Student: The surface this nanobody covers is a patch of strands and adjoining loops on a bacterial PPC domain-containing protein. Both chains are numbered sequentially, not by an antibody scheme.

Target: MLIGRLPHKGDLLGGLTAAAVEGGVKAGLIQVIGSLERARLAFYDQRARRYREFSLDTPLEITAGLGNISLKDGTPFVHLHLSLADQEGAMTGGHAVAGCTVFAAEYAIIPLAGTTPVRVHDETTGLFLWERERYGSGPASELPADIQRALFIP

Starting nanobody: QVQLQESGGGLVQAGGSLRLSCTASGRTFSIRTMGWFRQAPGKEREFVATVGTRYDLEDYADSVKGRFTISRDNAKNTVYLQMNSLKPEDTAVYYCAASRGIFAFYDDEYDYWGQGTQVTVSS

Backbone model:
């Protein structure tokens, strides 16, 4: 497990990506909480099959930041969704993109053993999705016992 | 309980400009998105442009990118559509619309509609 905090004024995704790369993480889970000076989010328009982006240029609380790490084009790729609160307590959220400026943020990255998910273009959705539909539920002999117990305890 | 009033339509020569205005009244604090649609005779209503009222979002139909600019004046509850380099194909009734949602790009995502203003571009 990697825990730490991101640089003040740094980019949220850039900081999480650097932490994953420095930690040698190609497959993992992400949690992040903290506050942003601004955010840039995307929403996938399923009719047009494209991301539409918007920005919030105001202080925001990260009430939930959940994501994963996998490979895209051979490199670690951070996929993160945010739930954010503004100064009035109004909530918004979406798919995080570059342009979320950190005021203070604390993260946890949980590395996963076994087959590393790889993102490939999916013709049905137009998204880059994991190549397999299932990971880590196969033969138990392929996962370390402590990792398997940590990930799959009911 | 939101009313929308368009203004600024008219007749203009090809290559000319017009500026449409849309003023919202009533319970406007719940409005998060405003946009413009247009409908030419015998055609379906089509998306033109959208803008967020409290956040930085704007988007345009491909047919108007680079020629039209949407903007807002939140103090007046007013949205503007600056239409430059007008073509005869831009001739339509232009409708203002408003949504309580953050993401409103299709006409079924808009809750409130104006009565429309005619724009006619002569060749």
């Amino acid at each position: 497990m990697l825990i730490g905090r991101l640089p003040h004024k740094g980019d949220l995704l850039g900081g999480l990506t650097a932490a994953a790369v420095e930690g040698g993480v190609k497959a993992g889970l992400i949690q992040v909480i903290g506050s942003l000076e601004r955010a840039r989010l995307a929403f996938y328009d399923q009719r047009a099959r494209r991301y539409r982006e918007f920005s919030l240029d105001t202080p925001l609380e990260i009430t939930a930041g959940l994501g994963n790490i996998s490979l895209k084009d051979g490199t670690p790729f951070v996929h993160l969704h945010l739930s954010l609160a503004d100064q009035e307590g109004a909530m918004t959220g979406g798919h995080a993109v570059a342009g979320c400026t950190v005021f203070a943020a604390e993260y946890a990255i949980i590395p996963l053993a076994g087959t590393t998910p790889v993102r490939v273009h999916d013709e049905t959705t137009g998204l880059f999705l994991w190549e397999r539909e299932r990971y880590g539920s196969g033969p138990a002999s392929e996962l370390p016992a402590d990792i398997q117990r940590a990930l799959f305890i009911p | 309980q939101v009313q929308l009033q368009e203004s600024g339509g008219g007749l203009v020569q090809a290559g000319g400009s017009l500026r449409l205005s849309c003023t919202a009244s009533g319970r406007t604090f719940s409005i998060r998105t405003m946009g413009w649609f247009r409908q030419a005779p015998g055609k379906e209503r089509e998306f033109v442009a959208t803008v967020g009222t409290r956040y930085d979002l704007e988007d345009y139909a491909d047919s108007v990118k680079g020629r039209f600019t949407i903007s807002r004046d939140n103090a007046k509850n007013t949205v503007y559509l600056q239409m430059n380099s007008l073509k005869p194909e831009d001739t339509a009734v232009y409708y203002c619309a408003a949504s309580r949602g953050i993401f409103a790009f299709y006409d079924d995502e808009y809750d409130y509609w104006g009565q429309g203003t005619q724009v006619t571009v002569s060749s």

What does that patch offer?

Tutor: Hydrophobic Phe43, Phe54 and Leu56 lie among charged Asp45, Arg47, Arg50 and Arg52, facing the binder's CDR2 and CDR3 loops. All the structures, and every gain, loss or lack of effect, are computed rather than measured.

Student: The first mutant changes CDR3: phenylalanine 105 to glutamate, tyrosine 106 to aspartate and aspartate 108 to glutamate. Phe105 lies against target Arg52, and Asp108 pairs with target Arg47. Tyr106 touches the target's Asp45 and Arg47, hydrogen-bonding to Asp45 and the Ala48 backbone.

Tutor: Predicted affinity decreases, and no reliable pose emerges. Acids might seem to suit arginines, but these remove aromatic packing and may repel target Asp45. The starting sequence remains the working design.

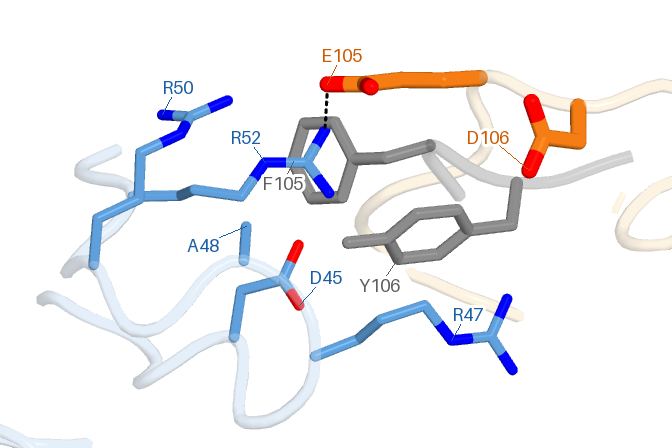
Tyrosine 106 to aspartate and phenylalanine 105 to glutamate near target Asp45, Arg47 and Arg52, with old side chains gray, new ones orange and target residues blue. Only one of the repeated predictions is pictured each time, with dashes for its possible hydrogen bonds; the discussion ignores those that don't recur across predictions.

Student: What about isoleucine 102 to methionine with tyrosine 110 to methionine, in CDR3? Ile102 rests on target Phe54, while Tyr110 has no lasting target contact.

Tutor: Predicted binding is improved, so both enter the working design. Met102 still meets Phe54, and Met110 stays clear of the target. A flexible, unbranched chain may fit the ring better, but either substitution could be responsible.

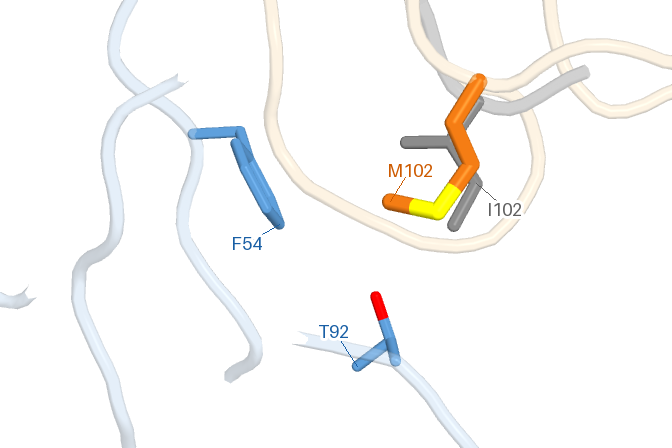
Isoleucine 102 to methionine near target Phe54 and Thr92.

Student: Next come leucine 57 to valine in CDR2, phenylalanine 103 to tyrosine and phenylalanine 105 to tyrosine. On the target, Leu57 touches Phe54, Phe103 touches Phe43 and Phe54, and Phe105 touches Arg52.

Tutor: The calculation disfavors this set. Those contacts persist, and Tyr103 hydrogen-bonds to the target's Gly93 backbone. However, binder Tyr55 leaves target Phe54 and binder Asp59 loses target Arg50, which may outweigh the new bond.

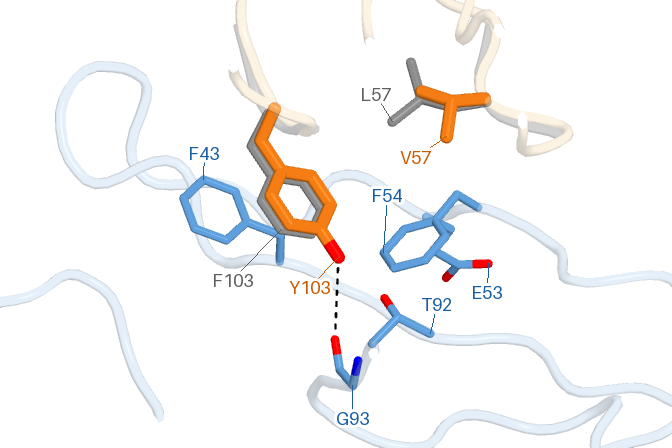
Phenylalanine 103 to tyrosine and leucine 57 to valine near target Phe43, Phe54 and Gly93.

Student: And phenylalanine 103 to leucine alone, against those same target rings, Phe43 and Phe54?

Tutor: Predicted affinity increases, and Leu103 joins the working design. It keeps both partners, so a smaller hydrophobic side chain probably fits them more comfortably.

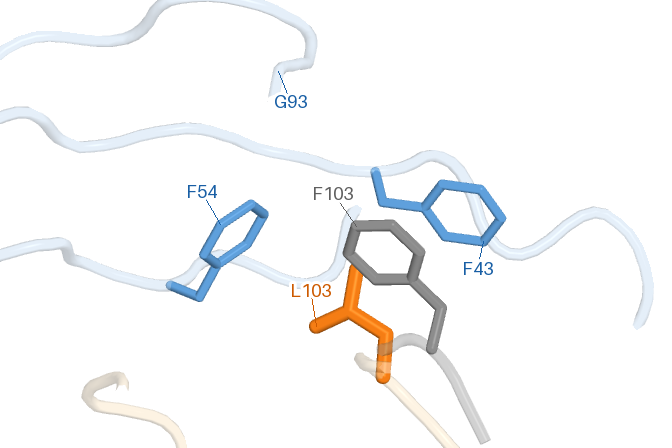
Phenylalanine 103 to leucine beside target Phe43 and Phe54.

Student: Suppose we combine aspartate 59 to tyrosine, in CDR2, with tyrosine 106 to glutamine. Asp59 forms salt bridges with target Arg50 and Arg52, and Tyr106 sits against target Asp45 and Arg47.

Tutor: Predicted binding is greatly reduced, with no trustworthy pose. Removing a complementary charge and an aromatic ring together probably costs too much, though their shares are unknown.

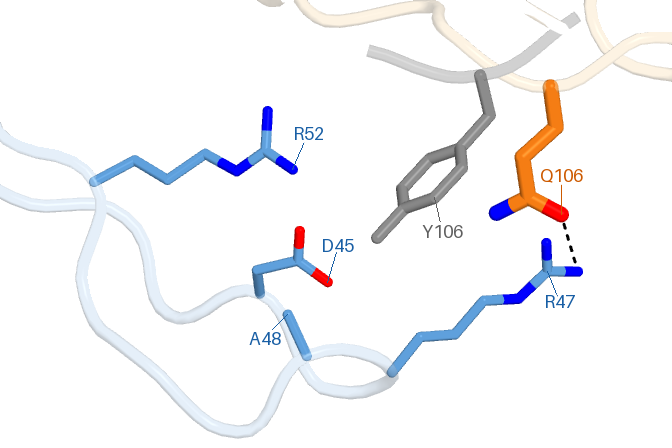
Tyrosine 106 to glutamine near target Asp45, Arg47 and Ala48.

Student: How about threonine 33 to alanine? That CDR1 residue has no persistent contact with the target.

Tutor: It is predicted to be harmful. Ala33 makes no lasting contact either, but binder Leu103 loses target Phe54 while binder Tyr55 gains target Leu56. Thr33 may help position the binding loops.

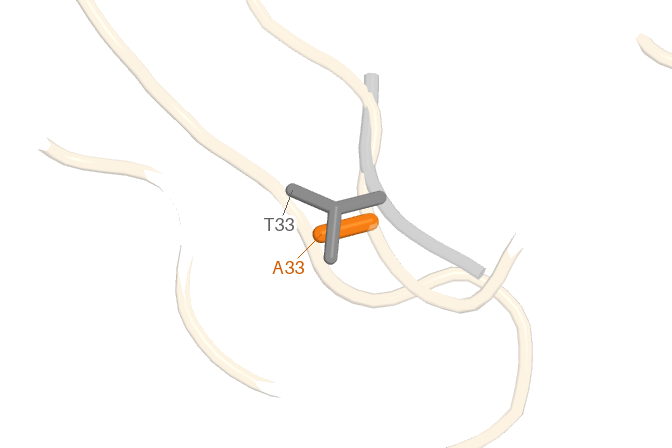
Threonine 33 to alanine, with no target residue near enough to draw.

Student: Then leucine 57 to serine? In the working design, Leu57 only grazes target Glu53 and Phe54.

Tutor: Predicted affinity decreases. Ser57 does contact Phe54, and binder Tyr55 gains target Leu56, so the contacts don't explain the drop.

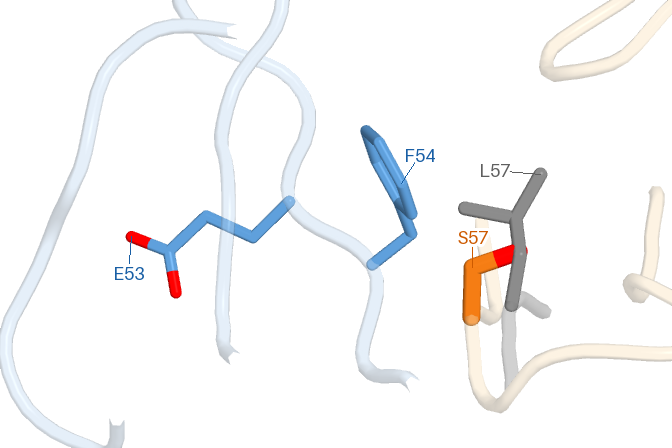
Leucine 57 to serine beside target Glu53 and Phe54.

Student: Take leucine 57 to serine with aspartate 59 to asparagine and phenylalanine 105 to tryptophan. The old residues respectively brush target Glu53 and Phe54, pair with Arg50 and Arg52, and lie on Arg52.

Tutor: This mutant is disfavored by the calculation. Ser57 touches target Phe54, and Trp105 lies against target Arg52 and Asp45, hydrogen-bonding to the latter. But Asn59 hardly reaches Arg52, and binder Asp56 stops packing against target Ser55. The lost salt bridges are a plausible cost.

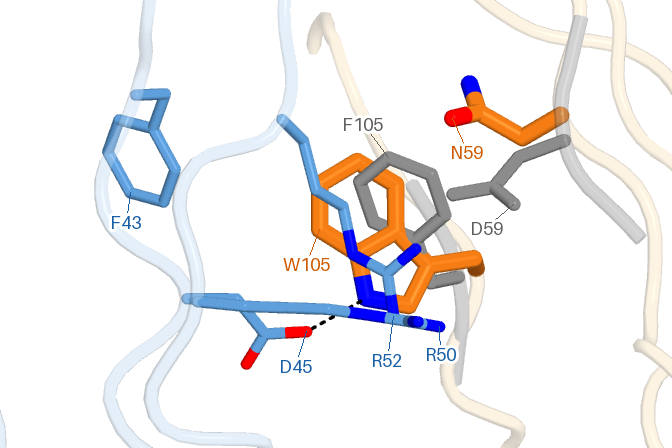
Phenylalanine 105 to tryptophan and aspartate 59 to asparagine near target Asp45, Arg50 and Arg52.

Student: What happens with glutamate 58 to threonine, a CDR2 position without a stable target contact?

Tutor: Predicted affinity decreases sharply. Thr58 has no stable contact either, and binder Tyr55 gains target Leu56, which leaves the loss unexplained. An effect on loop shape or overall charge is possible.

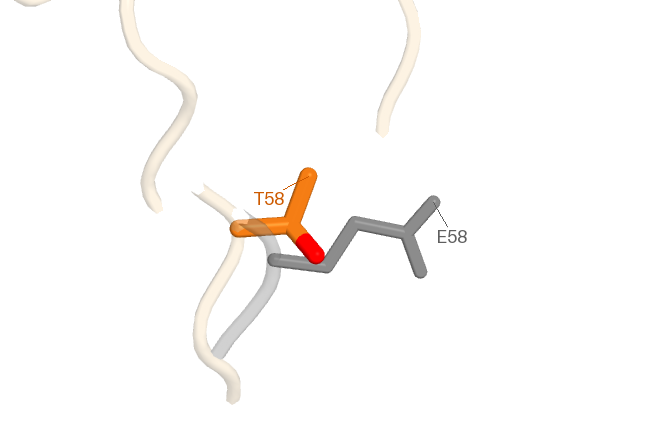
Glutamate 58 to threonine, with no target residue close enough to show.

Student: Consider just aspartate 59 to asparagine and phenylalanine 105 to tryptophan, replacing the partner of target Arg50 and Arg52 and the ring on Arg52.

Tutor: Predicted binding is reduced. Asn59 skims Arg52, while Trp105 covers target Phe43, Asp45 and Arg52 and hydrogen-bonds to Asp45. The pose shifts: binder Arg54 reaches target Asp86, Glu88 and Ala90, while binder Tyr55 and Asp56 release target Phe54 and Ser55. The gains apparently fall short of the losses.

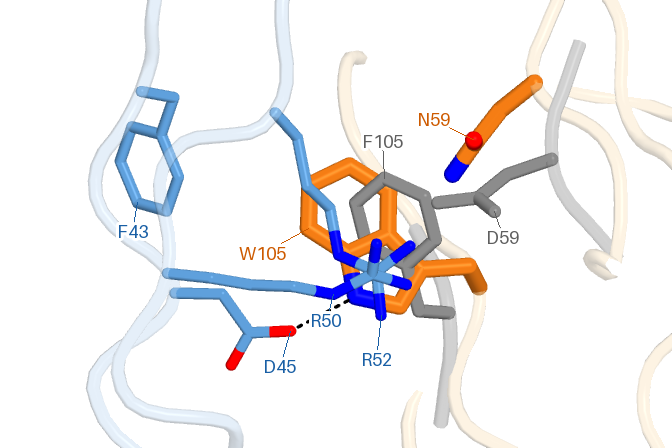
Phenylalanine 105 to tryptophan and aspartate 59 to asparagine, with target Phe43, Asp45, Arg50 and Arg52.

Student: And aspartate 59 to asparagine by itself, where it pairs with those target arginines?

Tutor: That is predicted to be very harmful. Asn59 only brushes target Arg52 and Glu53, and the pose shifts similarly. Asparagine is about aspartate's size, so the missing charge is the likely cause. The milder loss in the previous mutant suggests that Trp105 partly compensates.

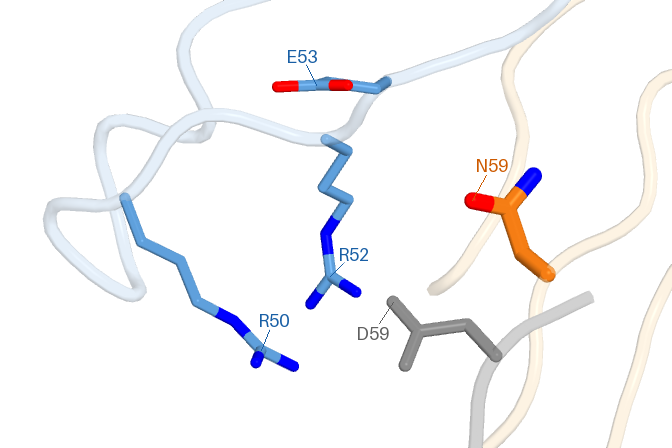
Aspartate 59 to asparagine near target Arg50, Arg52 and Glu53.

Student: What of aspartate 56 to leucine with aspartate 59 to leucine? Asp56, in CDR2, touches target Ser55 and shares a backbone hydrogen bond with it, while Asp59 holds target Arg50 and Arg52.

Tutor: The calculation strongly disfavors them and finds no dependable pose. Leucine could still make a backbone bond but cannot form salt bridges, so position 59 alone might account for this.

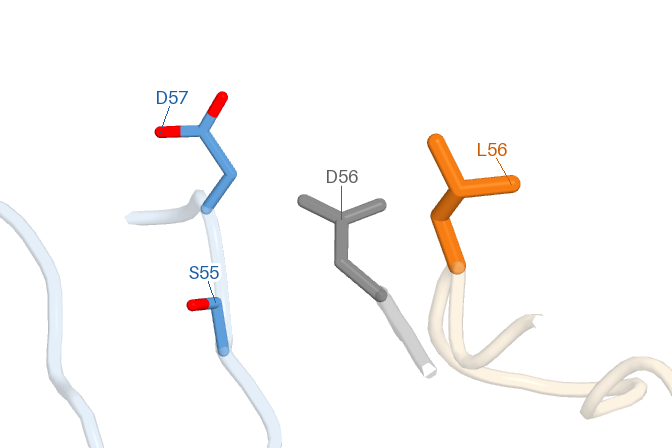
Aspartate 56 to leucine near target Ser55 and Asp57.

Student: Now tyrosine 55 to proline, in CDR2, with phenylalanine 105 to tryptophan. The old rings rest on target Phe54 and Arg52, respectively.

Tutor: Predicted affinity decreases steeply, and the pose is uncertain. Proline removes the aromatic surface and constrains the backbone, making it the likelier cause, though it isn't tested alone.

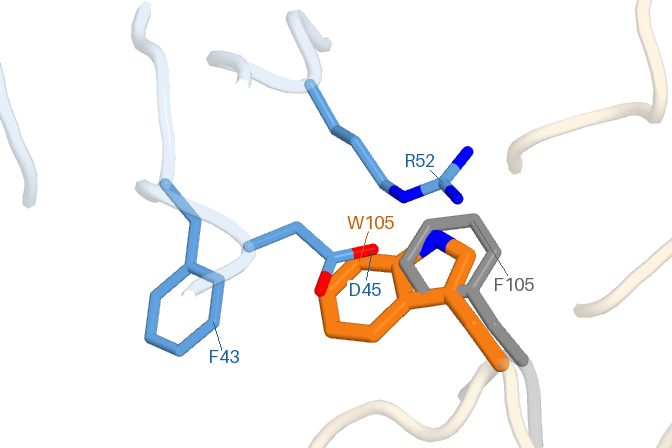
Phenylalanine 105 to tryptophan near target Phe43, Asp45 and Arg52.

Student: What if that neighbor of target Phe54 changes from tyrosine 55 to phenylalanine?

Tutor: Predicted binding is reduced. Phe55 still meets target Phe54. The hydroxyl seems to matter, but the contacts don't show why.

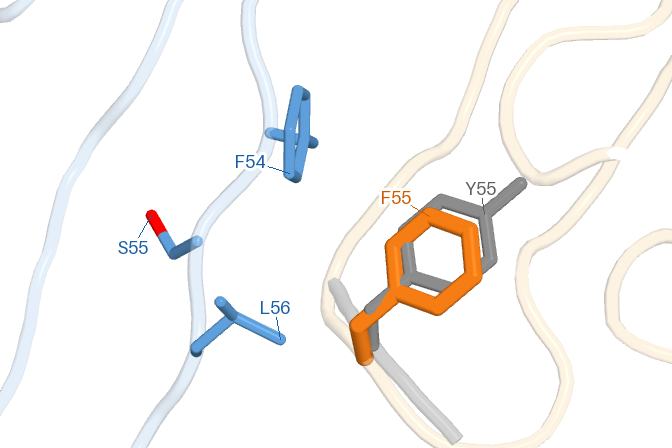
Tyrosine 55 to phenylalanine beside target Phe54, Ser55 and Leu56.

Student: And phenylalanine 105 to valine, where the ring lies on target Arg52?

Tutor: Predicted affinity decreases greatly. Val105 still touches Arg52 and binder Tyr55 gains target Leu56, but binder Asp56 loses its hold on target Ser55. A short, branched side chain probably covers the arginine less well than a flat ring.

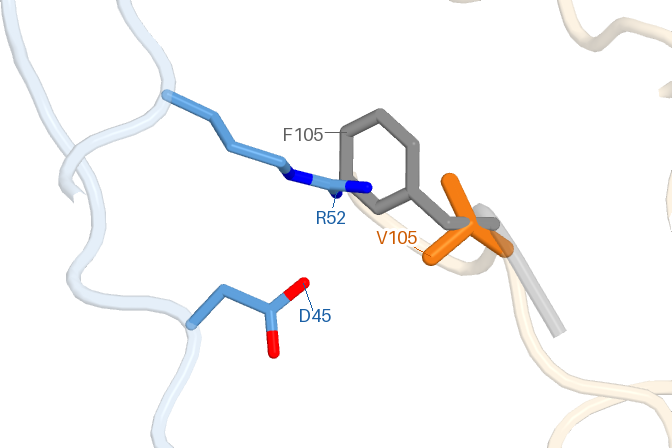
Phenylalanine 105 to valine near target Asp45 and Arg52.

Student: Another CDR3 mutant has leucine 103 to glutamate, phenylalanine 105 to isoleucine and glutamate 109 to phenylalanine. On the target, Leu103 contacts Phe43 and Phe54, Phe105 contacts Arg52, and Glu109 just reaches Arg47.

Tutor: Together they are predicted to be very harmful. Glu103 keeps Phe43 but loses Phe54 and brings its charge near target Asp45. Ile105 scarcely touches Asp45 or Arg52, and binder Asp59 loses target Arg50. Phe109 settles on Arg47 and binder Arg32 hydrogen-bonds to the target's Met91 backbone, but repulsion and poorer packing probably dominate.

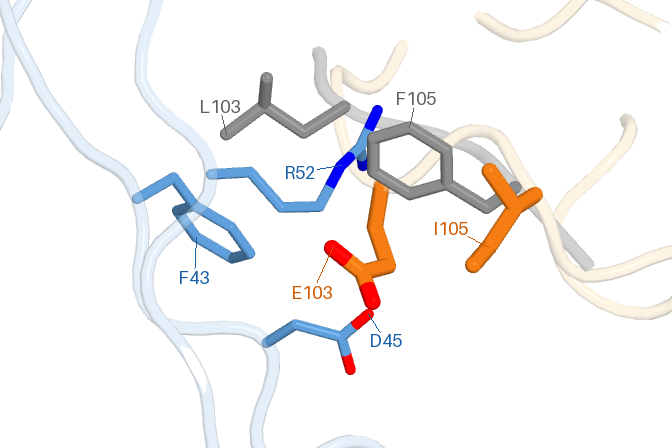
Leucine 103 to glutamate and phenylalanine 105 to isoleucine near target Phe43, Asp45 and Arg52, with the old binder laid onto the new pose.

Student: How about phenylalanine 29 to serine in CDR1, glycine 101 to leucine in CDR3, and phenylalanine 105 to tryptophan? Only Phe105 has a consistent target contact, with Arg52.

Tutor: Predicted binding is improved, and all three enter the working design. Ser29 and Leu101 make no lasting target contact, while Trp105 spans target Phe43 and Arg52. Binder Arg54 gains salt bridges with target Asp86 and Glu88, binder Tyr55 moves from target Phe54 to Leu56, and binder Asp56 releases target Ser55. The broader ring may help, with Asp59 present this time, but the other substitutions could contribute.

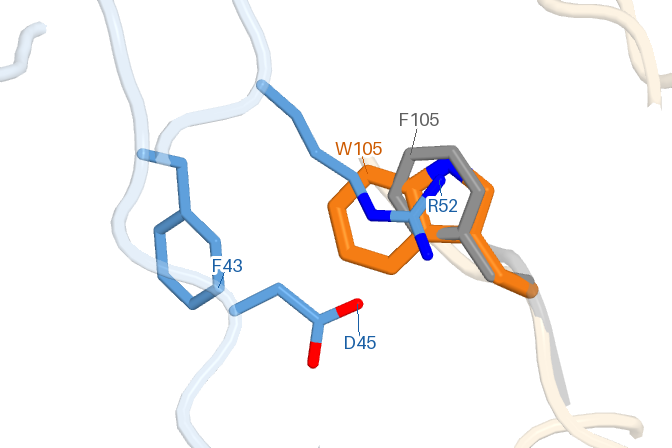
Phenylalanine 105 to tryptophan with target Phe43, Asp45 and Arg52.

Student: What about arginine 54 to lysine with leucine 57 to serine, in CDR2? Arg54 pairs with target Asp86 and Glu88, and Leu57 now rests on target Phe54.

Tutor: Predicted binding is essentially unchanged, so the working design stays. Lys54 keeps both salt bridges, while Ser57 only skims target Glu53 and Phe54. Binder Asp56 regains its backbone bond to target Ser55, binder Asp59 and Asp62 pair with target Arg50, and binder Tyr55 loses target Thr58. Gains and losses may cancel.

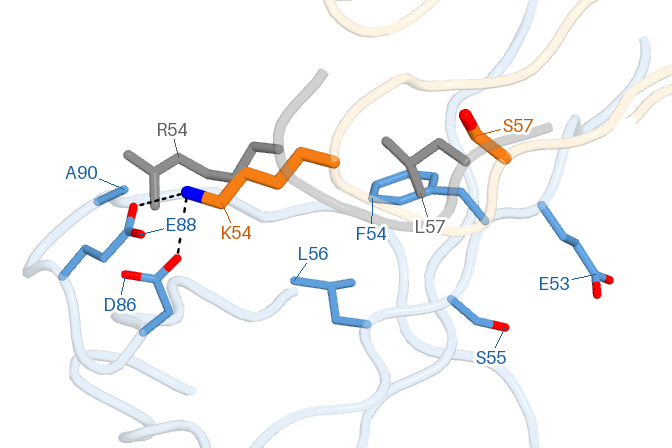
Arginine 54 to lysine and leucine 57 to serine near target Phe54, Asp86 and Glu88.

Student: Which design is best overall?

Tutor: The working design with Ser29, Leu101, Met102, Leu103, Trp105 and Met110. Its predicted binding is greatly improved over the start, with moderate confidence in the modelled interface.

Its sequence: QVQLQESGGGLVQAGGSLRLSCTASGRTSSIRTMGWFRQAPGKEREFVATVGTRYDLEDYADSVKGRFTISRDNAKNTVYLQMNSLKPEDTAVYYCAASRLMLAWYDDEMDYWGQGTQVTVSS

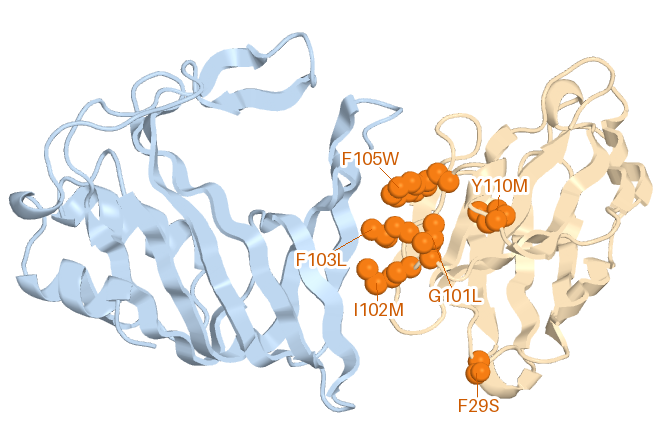
The whole final complex, with the target pale blue, the binder pale orange and side chains that differ from the start as orange spheres.

Student: So what does this target want from a binder?

Tutor: The predictions favor hydrophobic side chains over target Phe43 and Phe54, supplied by binder Leu57, Met102 and Leu103, with leucine preferred to phenylalanine at 103. They favor a broad aromatic ring at binder 105 against target Arg52, and tyrosine at 55, which in the best design touches target Leu56 and Thr58 and hydrogen-bonds to Asp86.

Around these, they favor complementary charge: binder Asp59 for target Arg52, and arginine, or perhaps lysine, at binder 54 for target Asp86 and Glu88. Binder Tyr106 and Asp108, facing target Asp45 and Arg47, look worth keeping, though neither is changed alone.

The predictions disfavor removing the charge at binder 59, valine at 105, and combinations that put acids near target Asp45. They also caution against replacing binder Thr33 or Glu58 merely because neither holds on to the target.